# Antibody Fv design against a Thermaceae Roadblock/LC7 domain protein

Target, the Roadblock/LC7 domain protein: MKHELDRILQTLCQALPEATGAVVASSEGLVVASYPEDLEPTRVAVMAALAHELGQRVASTLSQGNFHEATVCGEQGCVSLYSIDGGVLLAVQLPAGVNLGLVHLEARSSAYRIRQALRPSSPGF

Starting Fv, numbered sequentially along VH and along VL: VH: QVQLQESGPGLVKPSETLSLTCSVSGGSISNHSWTWIRQPPGKGLEWVGYIILYRFTNYNPSLKSRITISVAPSKNHFSLELTSMTAADTAVYYCARRSVRLFGAIHYWGQGTLVTVSS VL: DIVMTQSPVSLPVTPGEPASISCNSSQSYNDSNGISVLDWYLQKPGQSPKLMIYLVSFRAFGVPDRFSGSGSGTDFTLKISRVEAEDVGVYYCMQLLQNQYTFGPGTRVDIK

Backbone model:
């Protein structure tokens, strides 16, 4: 499971060579998987969970439905967040000036693959 | 408000397996992370491990070969099993939950249950 | 392995006087400017630990403003500007780093 998530994140970062890291985190801010291996992902996961909670509040308060995604940008770059399944987030770290359209395309595809990988494969209990 | 309560045996024989359960009330166990922490009598706190999404676990490296943390979603419980108990494992065991709004700080604690290992 | 240390081990105080507790981590987050996920807990006798400070310097709800936290990198400090009798207990720092929670060994604060 973790090994499969690592492969999905590696593929994402290969498709987005400008990405400086990718993290799969719980919505409570704990790391499930990250890439590259030398990334220290702890603060990314903590901050992604907080941004998700704020984003959910914004979406709910403004009658926009459930949180899907958000991008937070500063002078040095962005972090894009994608909801996978209510309890799981994908966070992608990016430098300034990247093509966000391409980022969203690749990250949504990876989020779908992560969702599929997280589904139980048990025989039907 | 979320409340946590540990339950299990107070006495375990050396070399046997400890099994503890934490009951969660005032909230759902689904989509959360759940944590075990222990404290030997008169000593400091030690993180044991946590479980995410009922299946992704991370354990204290010093204990990891002996730990199993699991979730029973239908019962709103999560559990700790610790194998090969020795006197060094005598401790108060706490179940706990972190808070997103407090940047992952462990805000919700059970009352703790003392587990004694004696022959 | 991440190792946390605290000093002093025991801190007897006179009510109304300041107290200062140090916490040191063997590792940091690999940048000089980012905030640390470092928290402080108070465990009063016979009770579960209670969160006092999170993210180095932010007081948890209901924590009096006589408590303050500071620090960066590997060195952190909890200060109590004027100790009260209710502040007695053991103070623990805790860091979340490399997906691990690591507690300091604790500092016992007692009234002289």
């Amino acid at each position: 499971m973790k090994h499969e998530l690592d492969r999905i994140l590696q593929t994402l970062c290969q498709a987005l060579p400008e990405a400086t890291g990718a993290v799969v985190a719980s919505s409570e801010g704990l790391v499930v998987a990250s890439y590259p291996e030398d990334l220290e992902p702890t603060r990314v996961a903590v901050m992604a969970a907080l941004a998700h909670e704020l984003g959910q509040r914004v979406a709910s308060t403004l009658s926009q439905g459930n949180f899907h995604e958000a991008t937070v940008c500063g002078e040095q770059g962005c972090v894009s967040l994608y909801s996978i399944d209510g309890g799981v987030l994908l966070a992608v770290q990016l430098p300034a000036g990247v093509n966000l359209g391409l980022v969203h395309l690749e990250a949504r595809s990876s989020a779908y693959r992560i969702r599929q990988a997280l589904r139980p494969s048990s025989p039907g209990f | 408000q979320v409340q946590l309560q540990e339950s299990g045996p107070g006495l375990v024989k050396p070399s046997e397996t400890l099994s503890l359960t934490c009951s969660v009330s005032g909230g759902s166990i689904s989509n959360h992370s759940w944590t075990w922490i222990r404290q030997p009598p008169g000593k400091g706190l030690e993180w044991v491990g946590y479980i995410i999404l009922y299946r992704f676990t991370n354990y204290n490296p010093s204990l990891k070969s002996r730990i199993t943390i699991s979730v029973a979603p239908s019962k709103n419980h999560f559990s700790l099993e610790l194998t090969s108990m020795t006197a060094a494992d005598t401790a108060v065991y706490y179940c706990a939950r972190r808070s997103v709004r407090l940047f992952g700080a462990i805000h919700y604690w059970g009352q703790g249950t003392l587990v004694t290992v004696s022959s | 392995d991440i190792v946390m240390t605290q000093s002093p081990v025991s801190l007897p105080v006179t009510p109304g006087e300041p107290a200062s507790i140090s916490c040191n981590s063997s590792q940091s987050y690999n940048d000089s400017n980012g905030i640390s996920v470092l928290d402080w807990y108070l465990q009063k006798p016979g009770q579960s630990p209670k969160l006092m400070i999170y993210l180095v310097s932010f007081r948890a709800f209901g924590v009096p403003d006589r408590f303050s936290g500071s620090g960066s990198g590997t060195d952190f400090t909890l200060k109590i500007s004027r100790v009260e009798a209710e502040d007695v207990g053991v103070y623990y720092c805790m860091q979340l780093l490399q997906n691990q929670y690591t507690f300091g060994p604790g500092t016992r604060v007692d009234i002289k």

All structures and outcomes here are model predictions, and none has been checked by experiment.

## The VH loops around target S26, E28 and L30

The mutant VH I52→Y/VH R97→Y/VL L97→F is predicted to be strongly deleterious relative to the starting design. VH I52 rests against target L30. The tyrosine also reaches target S26 and E28 and hydrogen-bonds to the G87 backbone, but VH F56 loses target L5. VH position 97 gives up a marginal contact with target E28, while VL F97 stays on target E40. The tyrosine at VH 52 may crowd its neighbours, though its effect is not isolated.

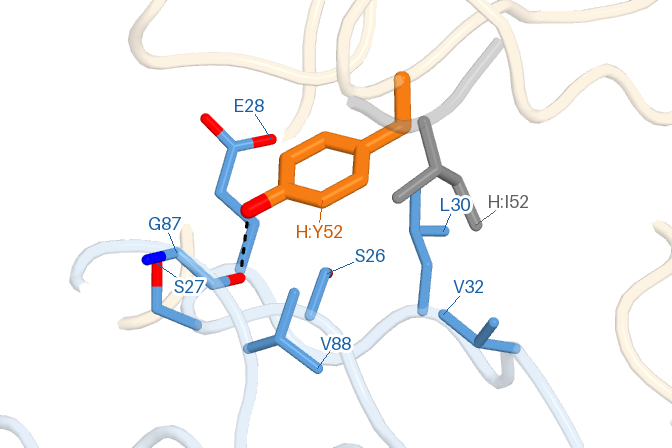
VH I52→Y near target S26, E28, L30 and G87, with the old side chain gray, the new one orange and target residues blue. Dashes in these pictures mark polar contacts in a single prediction; the description keeps to bonds found in a majority of the models.

VH R98→F/VL V37→A is predicted to be deleterious. Phenylalanine keeps the arginine's contact with target L30 but cannot supply its hydrogen bond to the target E28 backbone. Alanine drops the valine's glancing contact with target R43. Either loss could contribute.

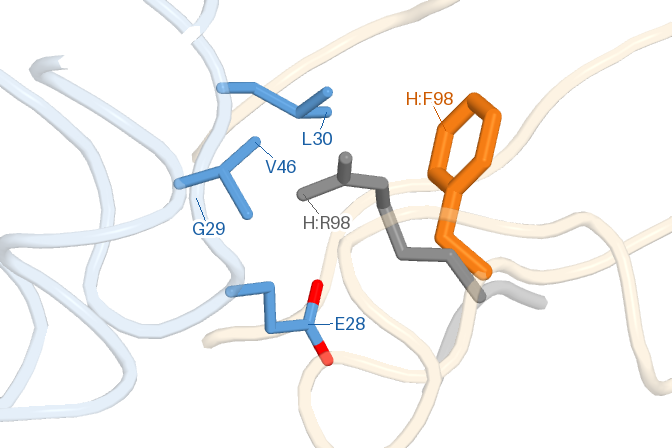
VH R98→F beside target E28, G29 and L30.

For VH I52→M/VL L97→F, the prediction is roughly neutral, and the starting design remains the incumbent. The flexible methionine reaches target V32 as well as L30, and VL F97 keeps target E40. VH F56 again loses target L5, so neither that loss nor VL L97→F is likely to explain the first mutant alone.

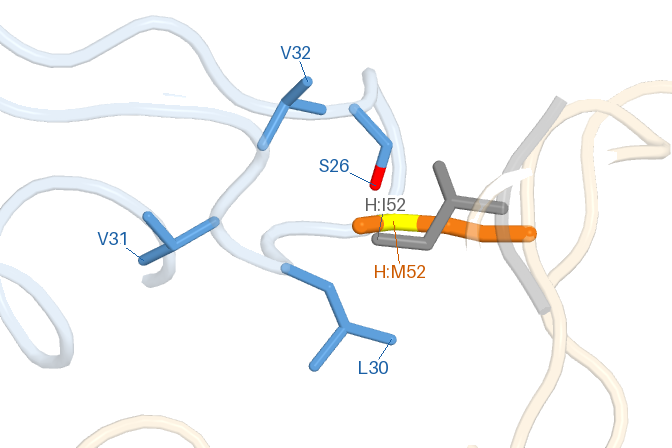
VH I52→M beside target L30 and V32.

VH I52→T/N58→K/S99→T is predicted to be beneficial and becomes the incumbent. Threonine, branched like isoleucine but smaller and polar, keeps target L30 at position 52 and adds a hydrogen bond to target S26. VH L53 gains target S26 and E28, although VH H32 and S33 give up hydrogen bonding to E28, apart from the S33 backbone bond. Neither VH K58 nor T99 steadily touches the target, so T52 is a plausible but unproven source of the gain.

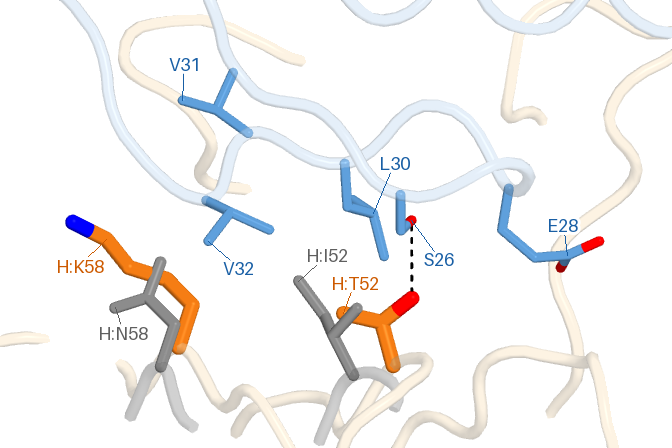
VH I52→T/N58→K near target S26, L30 and V31.

## The edges of CDR-H1 and CDR-H3, and target G87

VH N31→D/G104→Q is predicted to be severely deleterious. In the incumbent, VH N31 only grazes target E28 and VH G104 has no stable partner. The mutant cannot be placed reliably on the target, so there are no new contacts to interpret. Replacing glycine may disturb a loop shape that needs its small size or backbone freedom.

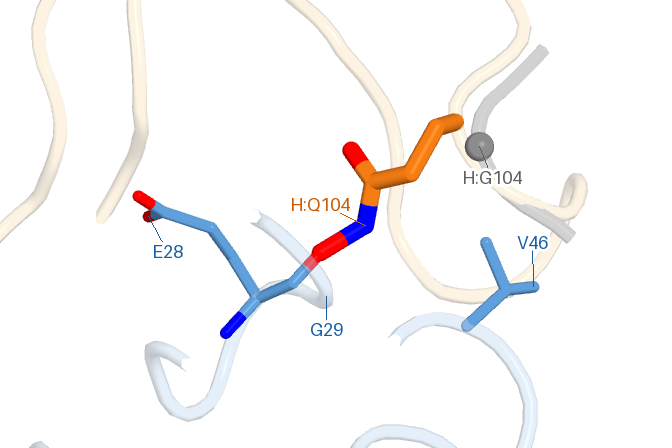
VH G104→Q with target E28, G29 and V46.

A strongly deleterious effect is predicted for VH L53→F/VL L96→Y. VH L53 lies against target S26, E28 and G87, and phenylalanine holds none of them. VL Y96 spreads from target T42 to L30 and V46, but hydrogen bonds vanish between VH S33 and target E28, VH T52 and target S26, and VL Q98 and target T42. The larger rings may unseat the Fv.

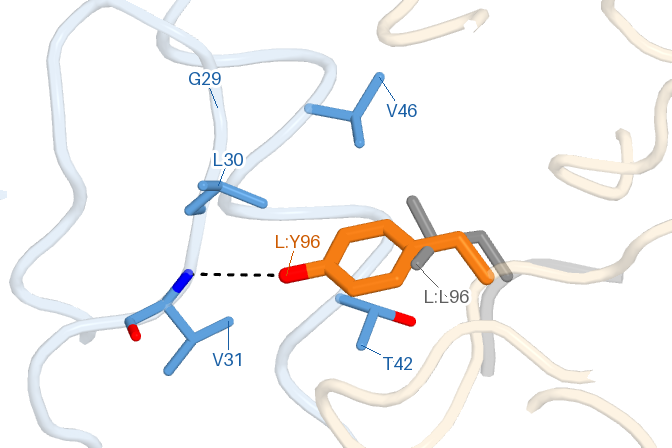
VL L96→Y among target L30, T42 and V46.

VH N31→D/I106→K is predicted to be beneficial, and both substitutions are carried forward. Neither new residue steadily contacts the target. VH H32 recovers its hydrogen bond to target E28 and VH F56 gains target K2, while VH T52 loses target S26. The benefit appears indirect, and these contacts do not settle its cause. Because VH D31 is accepted here, VH G104→Q is the likelier culprit in the earlier pairing.

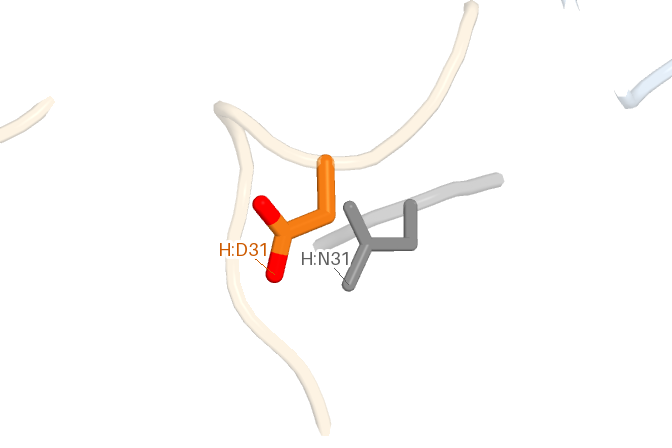
VH N31→D, with no target residue near enough to be drawn.

## The target's N-terminus and the R43–R57 helix

VH F56→L/VL L55→Y/VL N99→Y is predicted to be highly deleterious. VH F56 spans target M1, K2, L5, V32 and L118, whereas leucine reaches only M1 and V32. VL Y55 adds target L50 to V46, and VL Y99 keeps target V31 while gaining a backbone hydrogen bond to T42. These gains may fail to offset an underfilled, largely hydrophobic patch at VH 56.

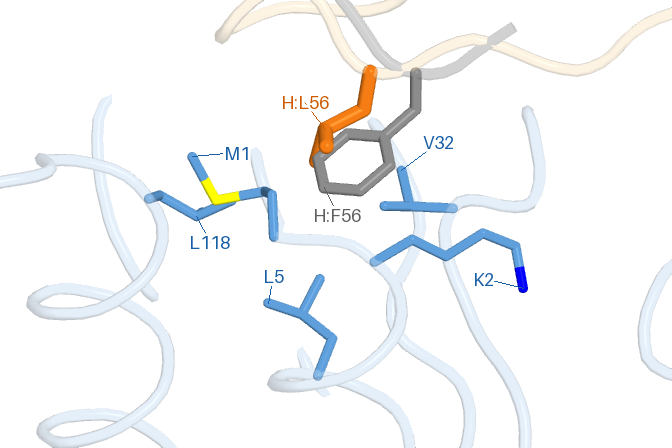
VH F56→L among target M1, K2, L5, V32 and L118.

VL I35→D/L97→H is predicted to be about neutral and is not retained. VL position 35 trades contact with target M47 for a backbone hydrogen bond to target R43, and histidine takes over the leucine's contact with target E40. Both sites appear tolerant of polar side chains.

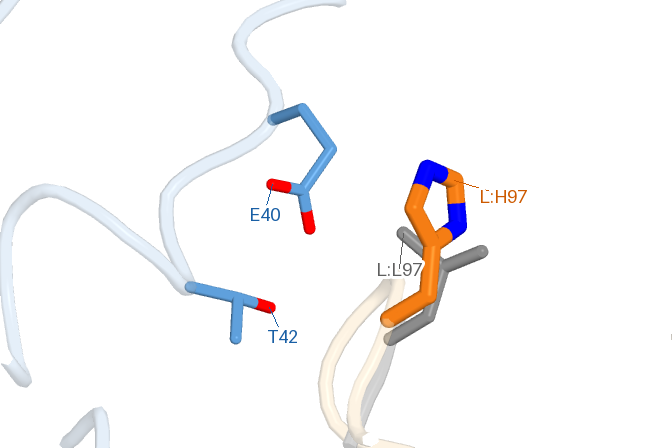
VL L97→H beside target E40 and T42.

The prediction for VL I35→L/L55→A is deleterious. VL L35 keeps target M47 and adds a backbone hydrogen bond to target R43, but VL A55 no longer reaches target V46. Losing that hydrophobic contact with the helix is the more likely cost.

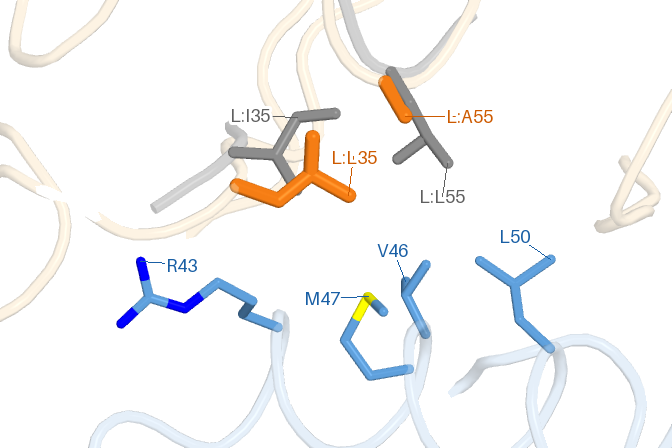
VL I35→L/L55→A facing target R43, V46, M47 and L50.

## CDR-H3 between target E28 and E53

VH L53→F/V100→T is predicted to be strongly deleterious. VH T100 preserves the valine's contacts with target E28 and L50 and adds a hydrogen bond to the E28 backbone. VH F53 loses target G87, and VH L102 slips off target E53. Phenylalanine at VH 53 disengages just as it did before, which suggests a poor fit, although a cost from threonine cannot be excluded.

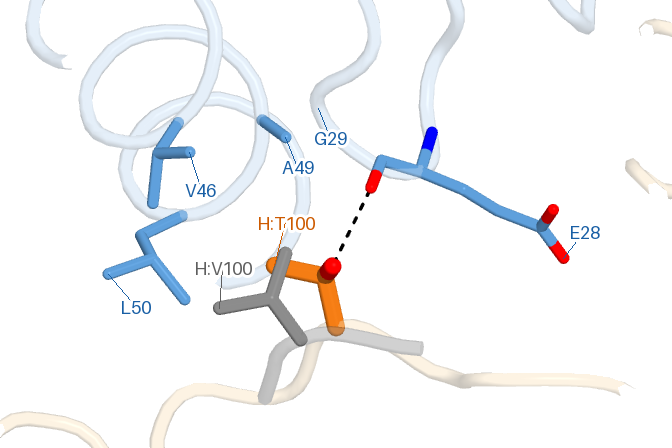
VH V100→T near target E28, G29 and L50.

VH R98→L/VL Q100→R is predicted to be beneficial and replaces the incumbent. By this stage VH R98 only brushes target E28, and neither new side chain makes a lasting contact. The surroundings rearrange: VH S33 gains a hydrogen bond to target E28, VH T99 settles against it, and VH T52 reaches target V32. VH R97 loses a salt bridge to target E28, and VH L102 loses packing against target L50 and E53. The loops may sit better overall, but neither substitution can be credited alone.

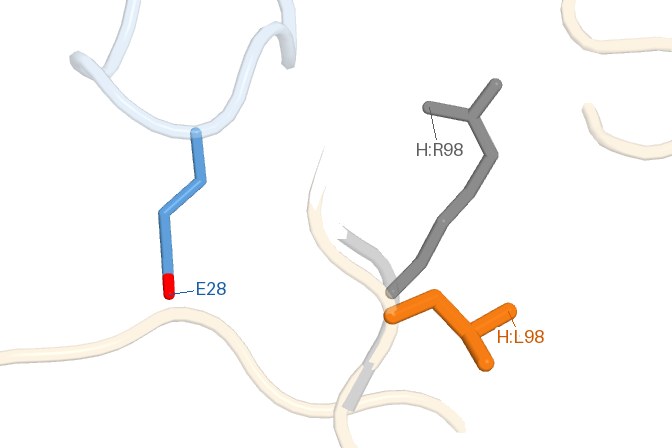
VH R98→L with target E28.

For VH V100→L/VH R101→H/VL L55→V, the predicted effect is severely deleterious. VH L100 touches target E28 and V46 but lacks the valine's main-chain hydrogen bond with E28 and its contacts with G29 and L50. Histidine, shorter than arginine and mostly uncharged, replaces the salt bridge to target E53 with a hydrogen bond, and VH F103 loses its backbone bond to E53. VL V55 leaves target L50 and only skims V46 and M47. The damage may be shared.

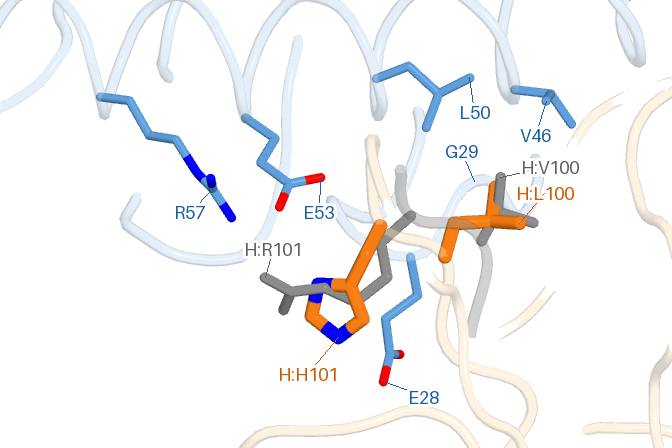
VH V100→L/R101→H near target E28, L50, E53 and R57.

## The CDR1 loops at target R43 and E28

VH L53→M/VL Y29→H/VL L96→A is predicted to be highly deleterious. VL Y29 covers target R43, V46 and M47 and makes a backbone hydrogen bond to R43, none of which histidine maintains. VL A96 loses target L30 and scarcely reaches T42, while VH M53 keeps target G87 but loses V88. Each substitution gives up hydrophobic contact, so all could contribute.

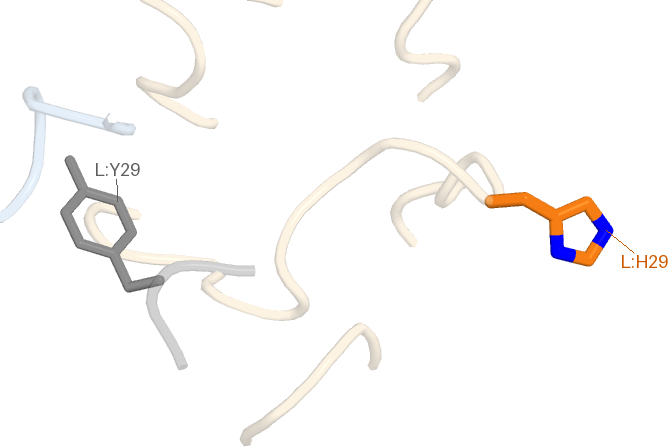
VL Y29→H, with the old binder overlaid on the new pose and no target residue near enough to be drawn.

VH S33→L/K58→V is predicted to be strongly deleterious. VH S33 hydrogen-bonds to target E28 through both backbone and side chain, while leucine has no hydroxyl and lies against target L30 instead. Nearby, VH H32, T52 and L53 lose packing against target E28, V32 and G87, respectively. VH position 58 loses only a faint contact with target V31, making the serine the likelier important loss.

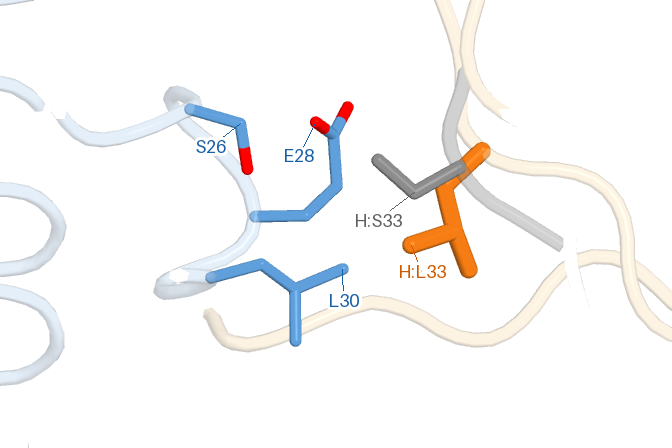
VH S33→L beside target S26, E28 and L30.

## The whole interface

The best design carries VH N31→D/I52→T/N58→K/R98→L/S99→T/I106→K and VL Q100→R. Together, these substitutions are predicted to be strongly beneficial relative to the start, and the interface is modelled with confidence.

Final Fv: VH: QVQLQESGPGLVKPSETLSLTCSVSGGSISDHSWTWIRQPPGKGLEWVGYITLYRFTKYNPSLKSRITISVAPSKNHFSLELTSMTAADTAVYYCARLTVRLFGAKHYWGQGTLVTVSS VL: DIVMTQSPVSLPVTPGEPASISCNSSQSYNDSNGISVLDWYLQKPGQSPKLMIYLVSFRAFGVPDRFSGSGSGTDFTLKISRVEAEDVGVYYCMQLLQNRYTFGPGTRVDIK

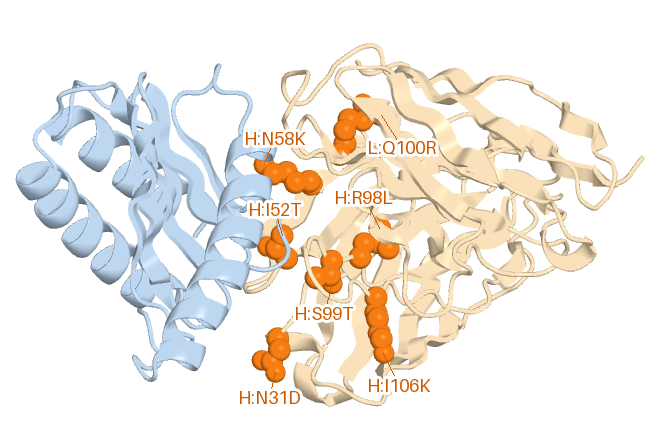
The final complex, with the target pale blue, the binder pale orange and side chains that differ from the start as orange spheres.

The predictions favor a binder that meets target E28 with hydrogen bonds, here from VH H32, the small polar VH S33 and the backbone of VH V100. Next to it, target L30 suits the nonpolar surfaces of VH Y50 and VL L96, with a modest side chain such as threonine at VH 52. Leucine is favored at VH 53 against target G87 and V88, and phenylalanine at VH 56 across the patch formed by target M1, L5, V32 and L118.

Along the helix, the predictions favor tyrosine at VL 29 over target R43, V46 and M47, leucine at VL 55 near target V46 and L50, and a long cation at VH 101 for target E53. VL Q98 and N99 add hydrogen bonds around target E40 and T42, while VL 35 and 97 appear open to variation.

The predictions disfavor aromatic rings at VH 52 and 53, bulk at VH 33 and 104, and smaller side chains at VH 56 or VL 29, 55 and 96. Every mutant combines substitutions, so these preferences are inferences. New contacts are not enough to mark an improvement, since several mutants that add them while disturbing existing ones are predicted to be strongly deleterious.